# Side-chain swaps in a minibinder against a DUF3127 protein

The surface this binder covered was built mostly from β-strands, with a little loop between them. It belonged to a DUF3127 domain-containing protein from Bacteroidota, and it offered a tryptophan, an isoleucine and a phenylalanine among many polar and charged side chains.

The target sequence, possibly a single domain of the protein: MSFEITGKLVVKYNTMQRSETFKTREFVIEKSDDINGRVITNYIKFQAVQDRTAIVDRFQEGENVKVYFNIKGTRWEKDGKVNYITNLDAWRMESIVANTPGVDPQPNYGGSQEFSGGAAPAATSNVDDLPF

The starting design, a helical minibinder of 79 residues: SEFLRDFDIEAYSDANEQLEVLARFREEYERRLGGSGVLYRDMARALRRAEDADPEEMRYLMDYLSYLSDRMKEELEAQ

Predicted complex (target, then binder):
């Protein structure tokens, strides 16, 4: 089951070598939503495994990103107690071009910023989410 | 190939059943390819750790076991 979330990358944990052939990496996304004037903030921890531990490498804490992930849920009974275990398994991460005042961003179709001849037209910062 | 259908852990909704299937899969893998490889040793070790795991440890162990199982199935299909 695959999902997407956007938010700010606030923590990059180090890759942890769990065994000779298994490594994991965790990271945290800050998701803030304004619902009728209330700001609700959630901190969501994701896991990436094996070669996917590298998806975080090119991003810095503080960046706005889109995370693609799967939700895995497991029912497990031990010693007469039932546990429900949820994993957020990240497999892709992308930059989000934020709306920045005084910057002239472009849609992601072959350029990040437009130079214009003459007096550069002021395109107001109107960073849009990628169409996806 | 056809025998791998018997080891589909996705057919089970409970980790206790999934662990039992994985233990039998490890035995079948050993019968066919032997027990000297890294994937086999890691599977055996992870299954033993699952016997004493707490919920936090089980969270990543099941992902790990699934990864190992997939790689071991790929090796079996390549023969």
């Amino acid at each position: 089951m695959s999902f997407e979330i956007t938010g700010k990358l606030v923590v990059k944990y180090n890759t942890m070598q769990r065994s000779e052939t298994f490594k994991t990496r965790e990271f945290v996304i800050e998701k803030s939503d304004d619902i009728n004037g209330r700001v609700i903030t959630n901190y969501i921890k994701f896991q990436a495994v094996q070669d996917r531990t590298a998806i975080v490498d090119r991003f810095q804490e503080g960046e706005n990103v889109k995370v693609y992930f799967n939700i895995k849920g497991t029912r497990w009974e031990k010693d007469g107690k039932v546990n429900y275990i949820t994993n957020l398994d990240a497999w892709r991460m992308e930059s989000i071009v934020a709306n920045t005042p005084g910057v002239d961003p472009q849609p992601n179709y072959g350029g990040s910023q437009e130079f214009s001849g003459g007096a550069a037209p002021a395109a107001t910062s109107n960073v849009d989410d990628l169409p996806f | 190939s056809e025998f791998l259908r018997d080891f589909d852990i996705e057919a089970y909704s409970d980790a206790n059943e999934q662990l039992e299937v994985l233990a039998r899969f490890r035995e079948e893998y050993e019968r066919r390819l032997g027990g000297s490889g890294v994937l086999y040793r890691d599977m055996a070790r992870a299954l033993r750790r699952a016997e004493d795991a707490d919920p936090e440890e089980m969270r990543y162990l099941m992902d790990y076991l699934s990864y190992l199982s997939d790689r071991m199935k790929e090796e079996l299909e390549a023969q």

Nothing here was measured: the structures were predicted, and every binding outcome was inferred from them. Each mutant was compared with the parent, meaning the best design up to that point. Swaps always refer to the binder.

1. D52A, in helix 3, left predicted binding about the same. The aspartate had shared a backbone hydrogen bond with target K78, which alanine only grazed, and binder Y64 lost its hydrogen bond to target T21. Neither bond seemed essential, and the starting design remained the parent.

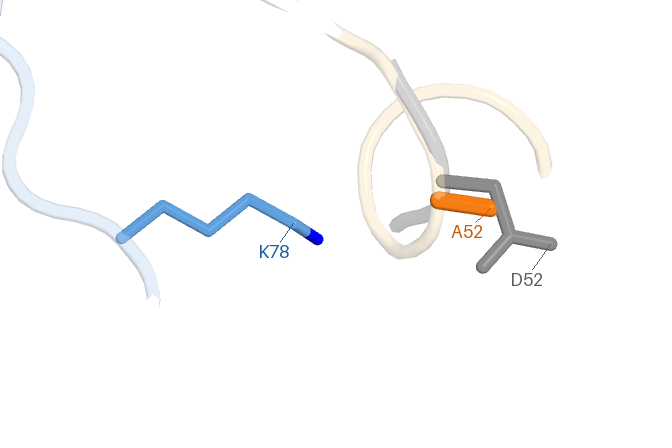
D52A beside target K78, with the old side chain in gray, the new one in orange and the target in blue. Throughout, dashed lines are the polar contacts of just the one model drawn; the description keeps to bonds found in a majority of the models.

2. N16K/R59I came out behind in the prediction. In the parent, N16 of helix 2 hydrogen-bonded to the backbone of target E77, while R59 of helix 4 formed a salt bridge with target E26 and lay against I85 and N87. Isoleucine could not have kept that charge pair, but the mutant had no reliable placement, and either swap could have been responsible.

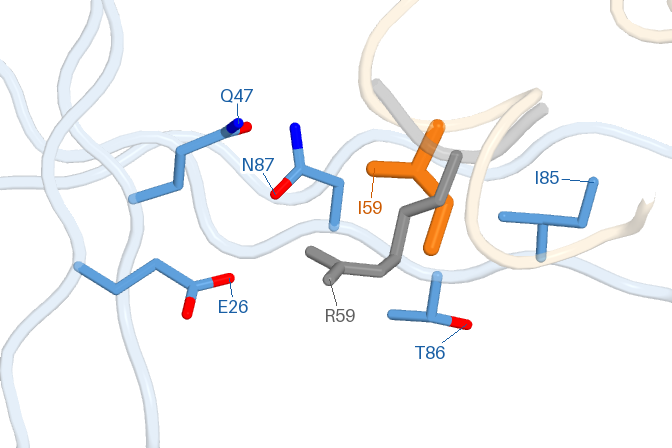
R59I with target E26, Q47, I85, T86 and N87.

3. D42L/L68P was predicted to weaken binding greatly. D42 in helix 3 had hydrogen-bonded to target T21, which L68 in helix 4 only brushed. The mutant's position on the target was uncertain. Leucine offered no side-chain hydrogen bond and proline tends to break helices, so both were plausible causes.

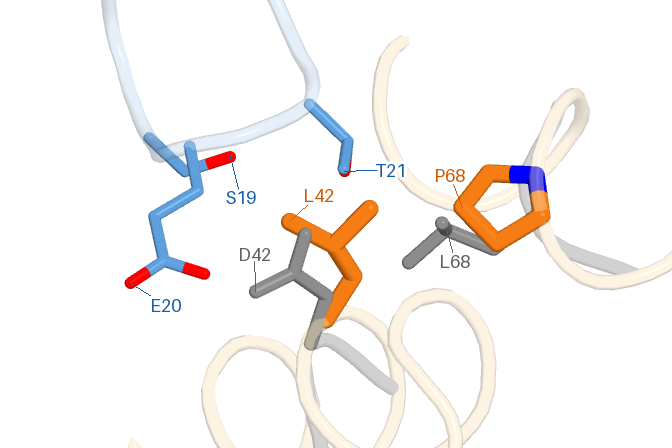
D42L/L68P laid onto the parent's pose, near target S19, E20 and T21.

4. For D63S/S66E, both in helix 4, the predicted effect was positive. D63 had paired with target K72, but sat near the like charge of target D89. Serine kept the hydrogen bond to target Q47 and added one to N87, while E66 took over the K72 salt bridge from a previously idle position. Moving the acid may have eased repulsion while preserving the pairing. Both swaps were carried forward.

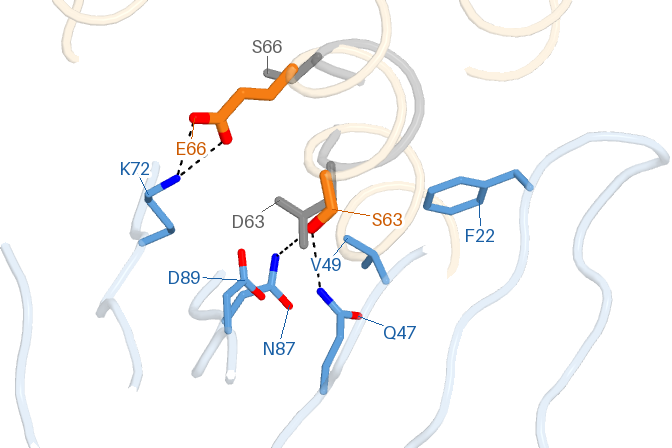
D63S/S66E among target residues including Q47, K72, N87 and D89.

5. A53R/E66Q came out far behind the new parent in the prediction. Arginine, in the loop before helix 4, rested on target W76 and K78, which alanine had scarcely reached. Glutamine, however, gave up the salt bridge to target K72, and among other shifts binder M58 left target I85. Those losses may have outweighed the added contacts.

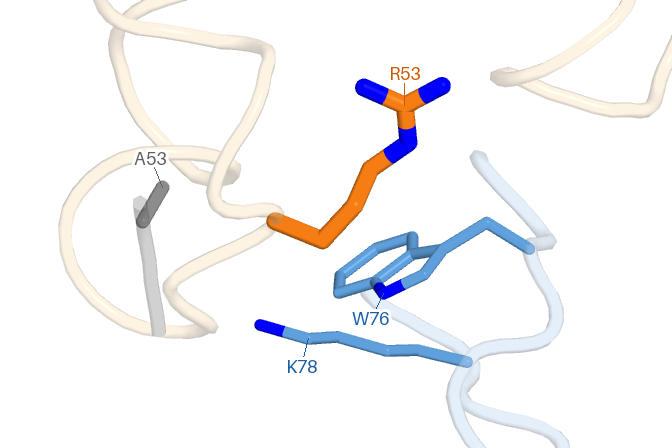
A53R next to target W76 and K78.

6. V38I/Y60F was predicted to strengthen binding, and became the parent. In helix 3, isoleucine just reached target T21, where valine had made no lasting contact. In helix 4, phenylalanine kept tyrosine's contact with target R18 and also met F22, while binder R41 gained a salt bridge to target E20. Better nonpolar packing was one possible reason, though neither swap was tested alone.

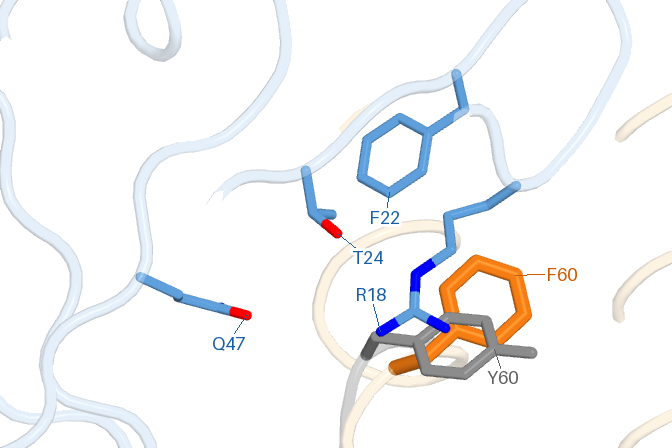
Y60F with target R18, F22, T24 and Q47.

7. The predicted effect of R59Y/S63Y was strongly negative. R59 had lain along target I85 and N87 and hydrogen-bonded to the T86 backbone, and S63 had bonded to target Q47 and N87. No dependable pose emerged. Two large rings one helical turn apart may have crowded this closely fitted patch.

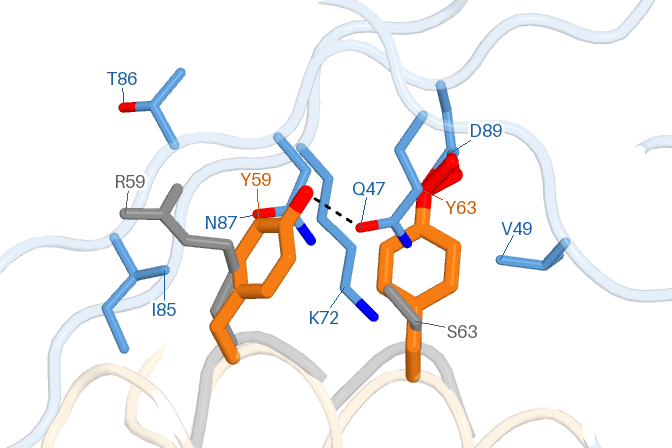
R59Y/S63Y with target residues including Q47, I85, T86 and N87.

8. R45N/R59T also fell far behind in the prediction. R45, in helix 3, had no consistent partner in the parent, so suspicion leaned toward position 59, where threonine was probably too short to span target I85 through N87. With two swaps and an unreliable pose, that remained an inference.

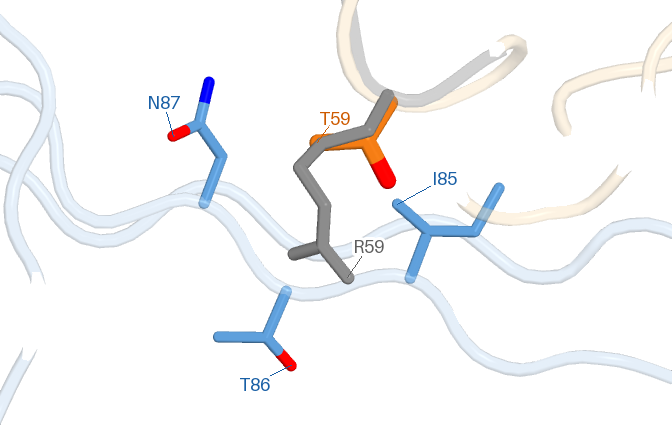
R59T facing target I85, T86 and N87.

9. A15L/N16R, in helix 2, was predicted to weaken binding. Leucine kept the backbone hydrogen bonds to target T74 and R75 and the contact with W76, but lost alanine's packing against T74. Asparagine had hydrogen-bonded to target W76 and the E77 backbone, whereas arginine found no stable partner. This stretch of strand seemed to suit compact side chains.

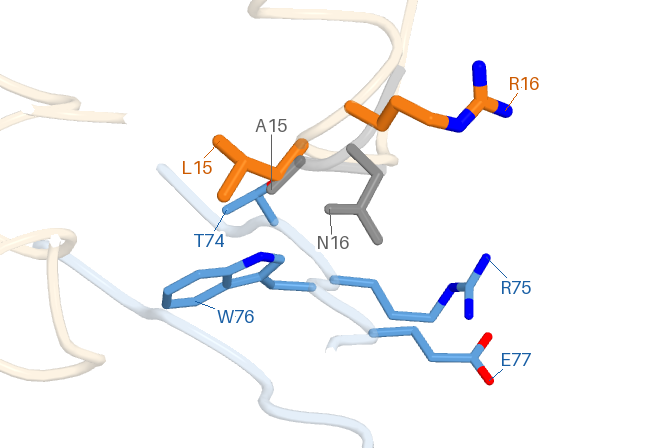
A15L/N16R along target T74, R75, W76 and E77.

10. With D52E/A53R, the predicted effect was large and negative. D52 had only skimmed target K78, while A53 shared a backbone hydrogen bond with it. The mutant could not be placed with confidence. A53R had now appeared in two large setbacks, hinting that the loop disfavored arginine, although it had company both times.

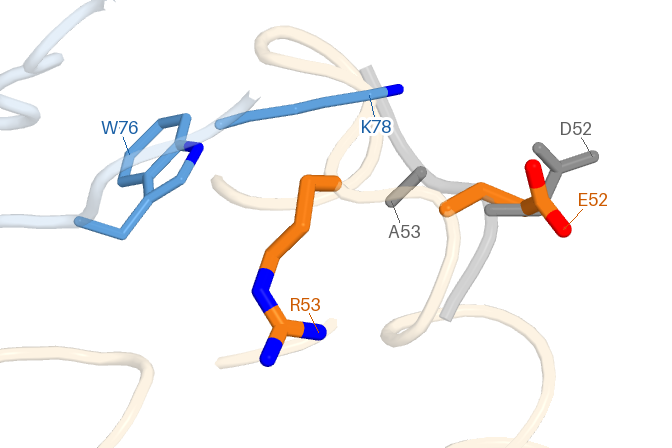
D52E/A53R near target W76 and K78.

11. E51R, in helix 3, came out behind in the prediction. The backbone hydrogen bond to target K78 survived, but two bonds elsewhere disappeared: binder S13 to target R75, and binder Q18 to target T74. Reversing the charge may have shifted how the binder sat; the local contact did not explain the result.

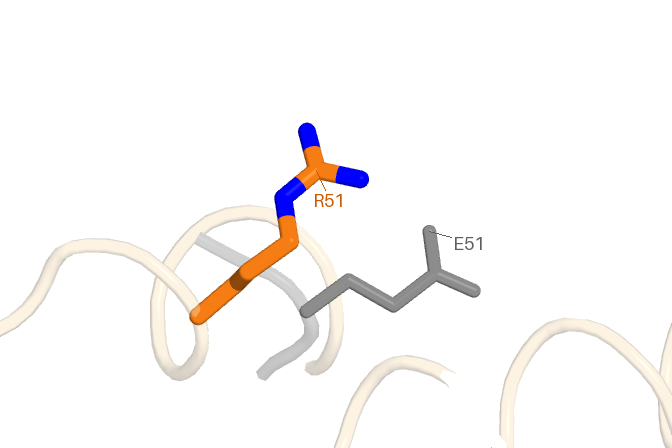
E51R, with no target residue close enough to be drawn.

12. M58I/R59F, in helix 4, was predicted to weaken binding sharply. Both original residues had covered target I85, and neither replacement did. I58 kept only target W76, while F59 leaned on target Q47 and N87 without arginine's hydrogen bonds. Binder S63 also lost its bond to target Q47. Long, flexible side chains seemed a better fit for this surface.

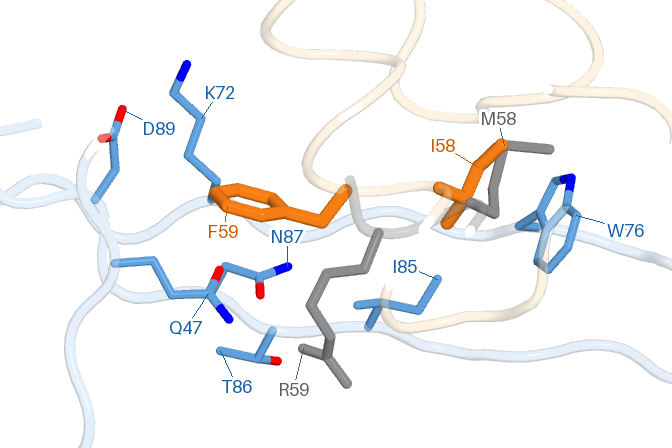
M58I/R59F among target residues including Q47, W76, I85 and N87.

13. The prediction put A50G/D54Q far behind. These positions, in helix 3 and the following loop, made only glancing contact with target W76 before and after, and binder Q18 lost its hydrogen bond to target T74. The contacts hardly explained so large a drop. Glycine might have loosened the helix, or the aspartate might have been capping the start of helix 4.

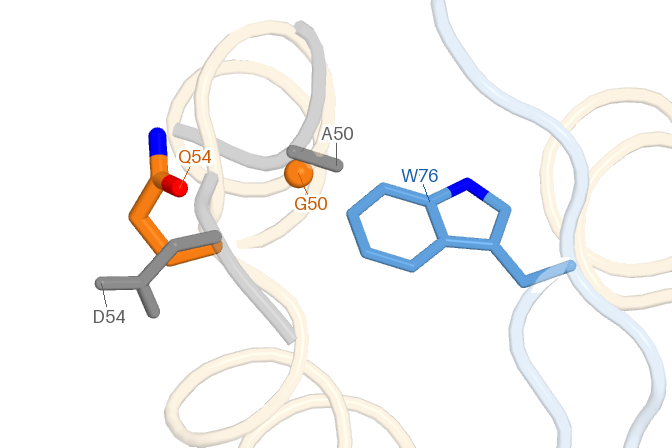
A50G/D54Q around target W76.

14. Y64Q, in helix 4, came out far ahead in the prediction. Like tyrosine, glutamine hydrogen-bonded to target S19 and sat against F22. The differences lay nearby: binder D42 gained a hydrogen bond to target S19 and packing against T21, though it also approached the like charge of E20, and binder F60 let go of target F22. The slimmer side chain may have let helix 3 settle against the target loop. This mutant became the parent.

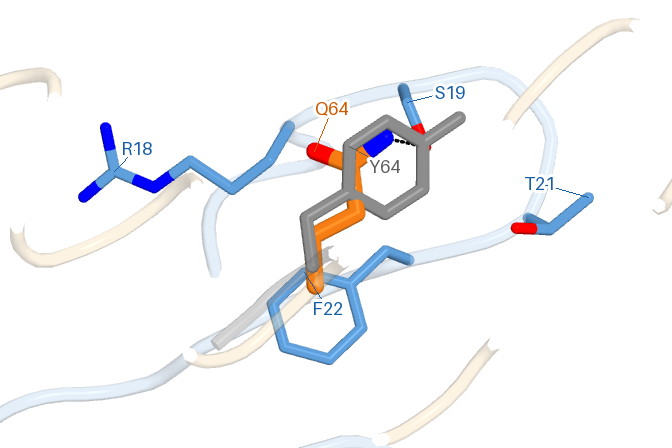
Y64Q with target R18, S19, T21 and F22.

15. R59W/Y67Q, both in helix 4, had a strongly negative predicted effect. Tryptophan still covered target I85 and hydrogen-bonded to N87, but lacked the salt bridge to target E26 that arginine made in this parent. Q67 stayed against target Q50, without tyrosine's hydrogen bond to it or its contact with target F22. Binder A15 and Q18 also lost hold of target T74. Any of these losses could have contributed.

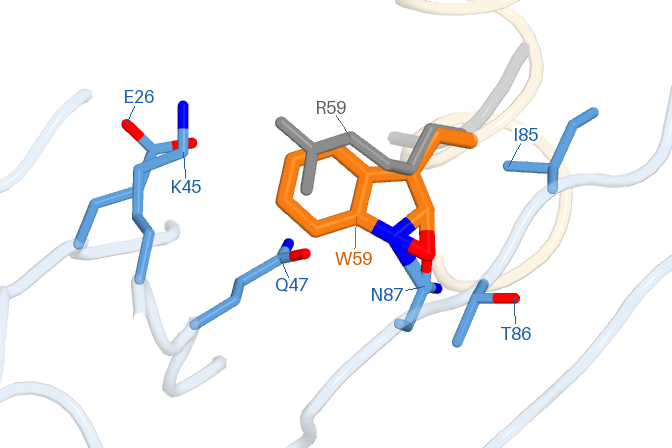
R59W with target E26, K45, Q47, I85, T86 and N87.

16. A50T/E51K, in helix 3, came out about level in the prediction, so the parent was kept. Threonine, like alanine, only skirted the target, and K51 made a backbone hydrogen bond to target K78, which glutamate had merely brushed in this parent. A positive charge at position 51 was therefore tolerated here, which argued against blaming charge alone for the E51R result.

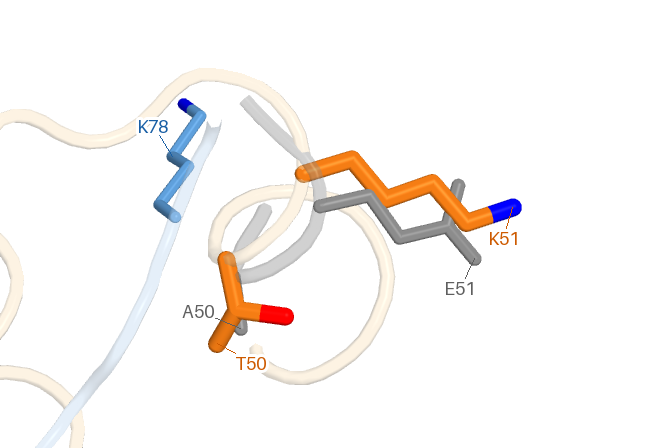
A50T/E51K beside target K78.

The best design overall was mutant 14, which carried V38I/Y60F/D63S/Y64Q/S66E. It came out far ahead of the start in the prediction, with a confidently modelled interface.

Its sequence: SEFLRDFDIEAYSDANEQLEVLARFREEYERRLGGSGILYRDMARALRRAEDADPEEMRFLMSQLEYLSDRMKEELEAQ

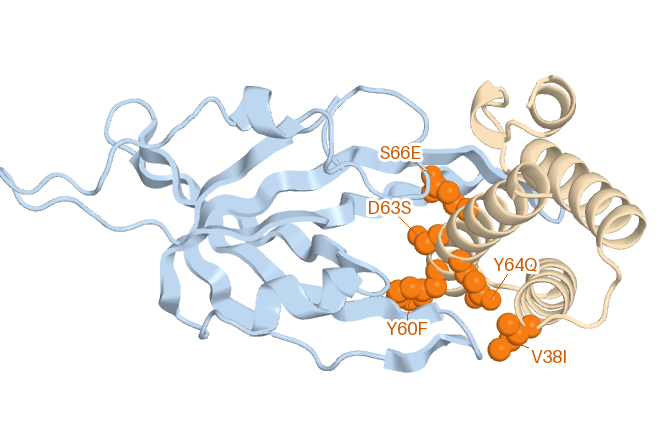
The final complex, with the target in pale blue, the binder in pale orange and the side chains that differ from the start as orange spheres.

The predictions favored a binder whose helix 4 carried much of the interface. Nonpolar P55 and M58 covered target W76, and M58 also reached I85. The long, positive R59 lay across target I85 and N87 and could pair with E26. Every mutant that replaced it fell behind, although each carried a second swap. Further along, the favored pattern was phenylalanine at 60 against target R18, a small polar residue at 63 for target Q47 and N87, an acid at 66 for target K72, and tyrosine at 67 against target F22 and Q50. Glutamine in place of tyrosine at 64, beside target S19 and F22, was the only gain traced to a single swap.

On the flanks, the predictions favored keeping the compact binder residues A15 and N16 against the target strand from T74 to E77, with binder D14 pairing with target R75. Binder I38, R41, D42 and R45 met target S19 to T21 with a mix of packing, hydrogen bonds and salt bridges. The changes to avoid, judged mostly from paired swaps, were aromatic rings at 59 or 63, arginine at 51 or 53, loss of the acid at 66, and proline or glycine at the helical positions where they were tried.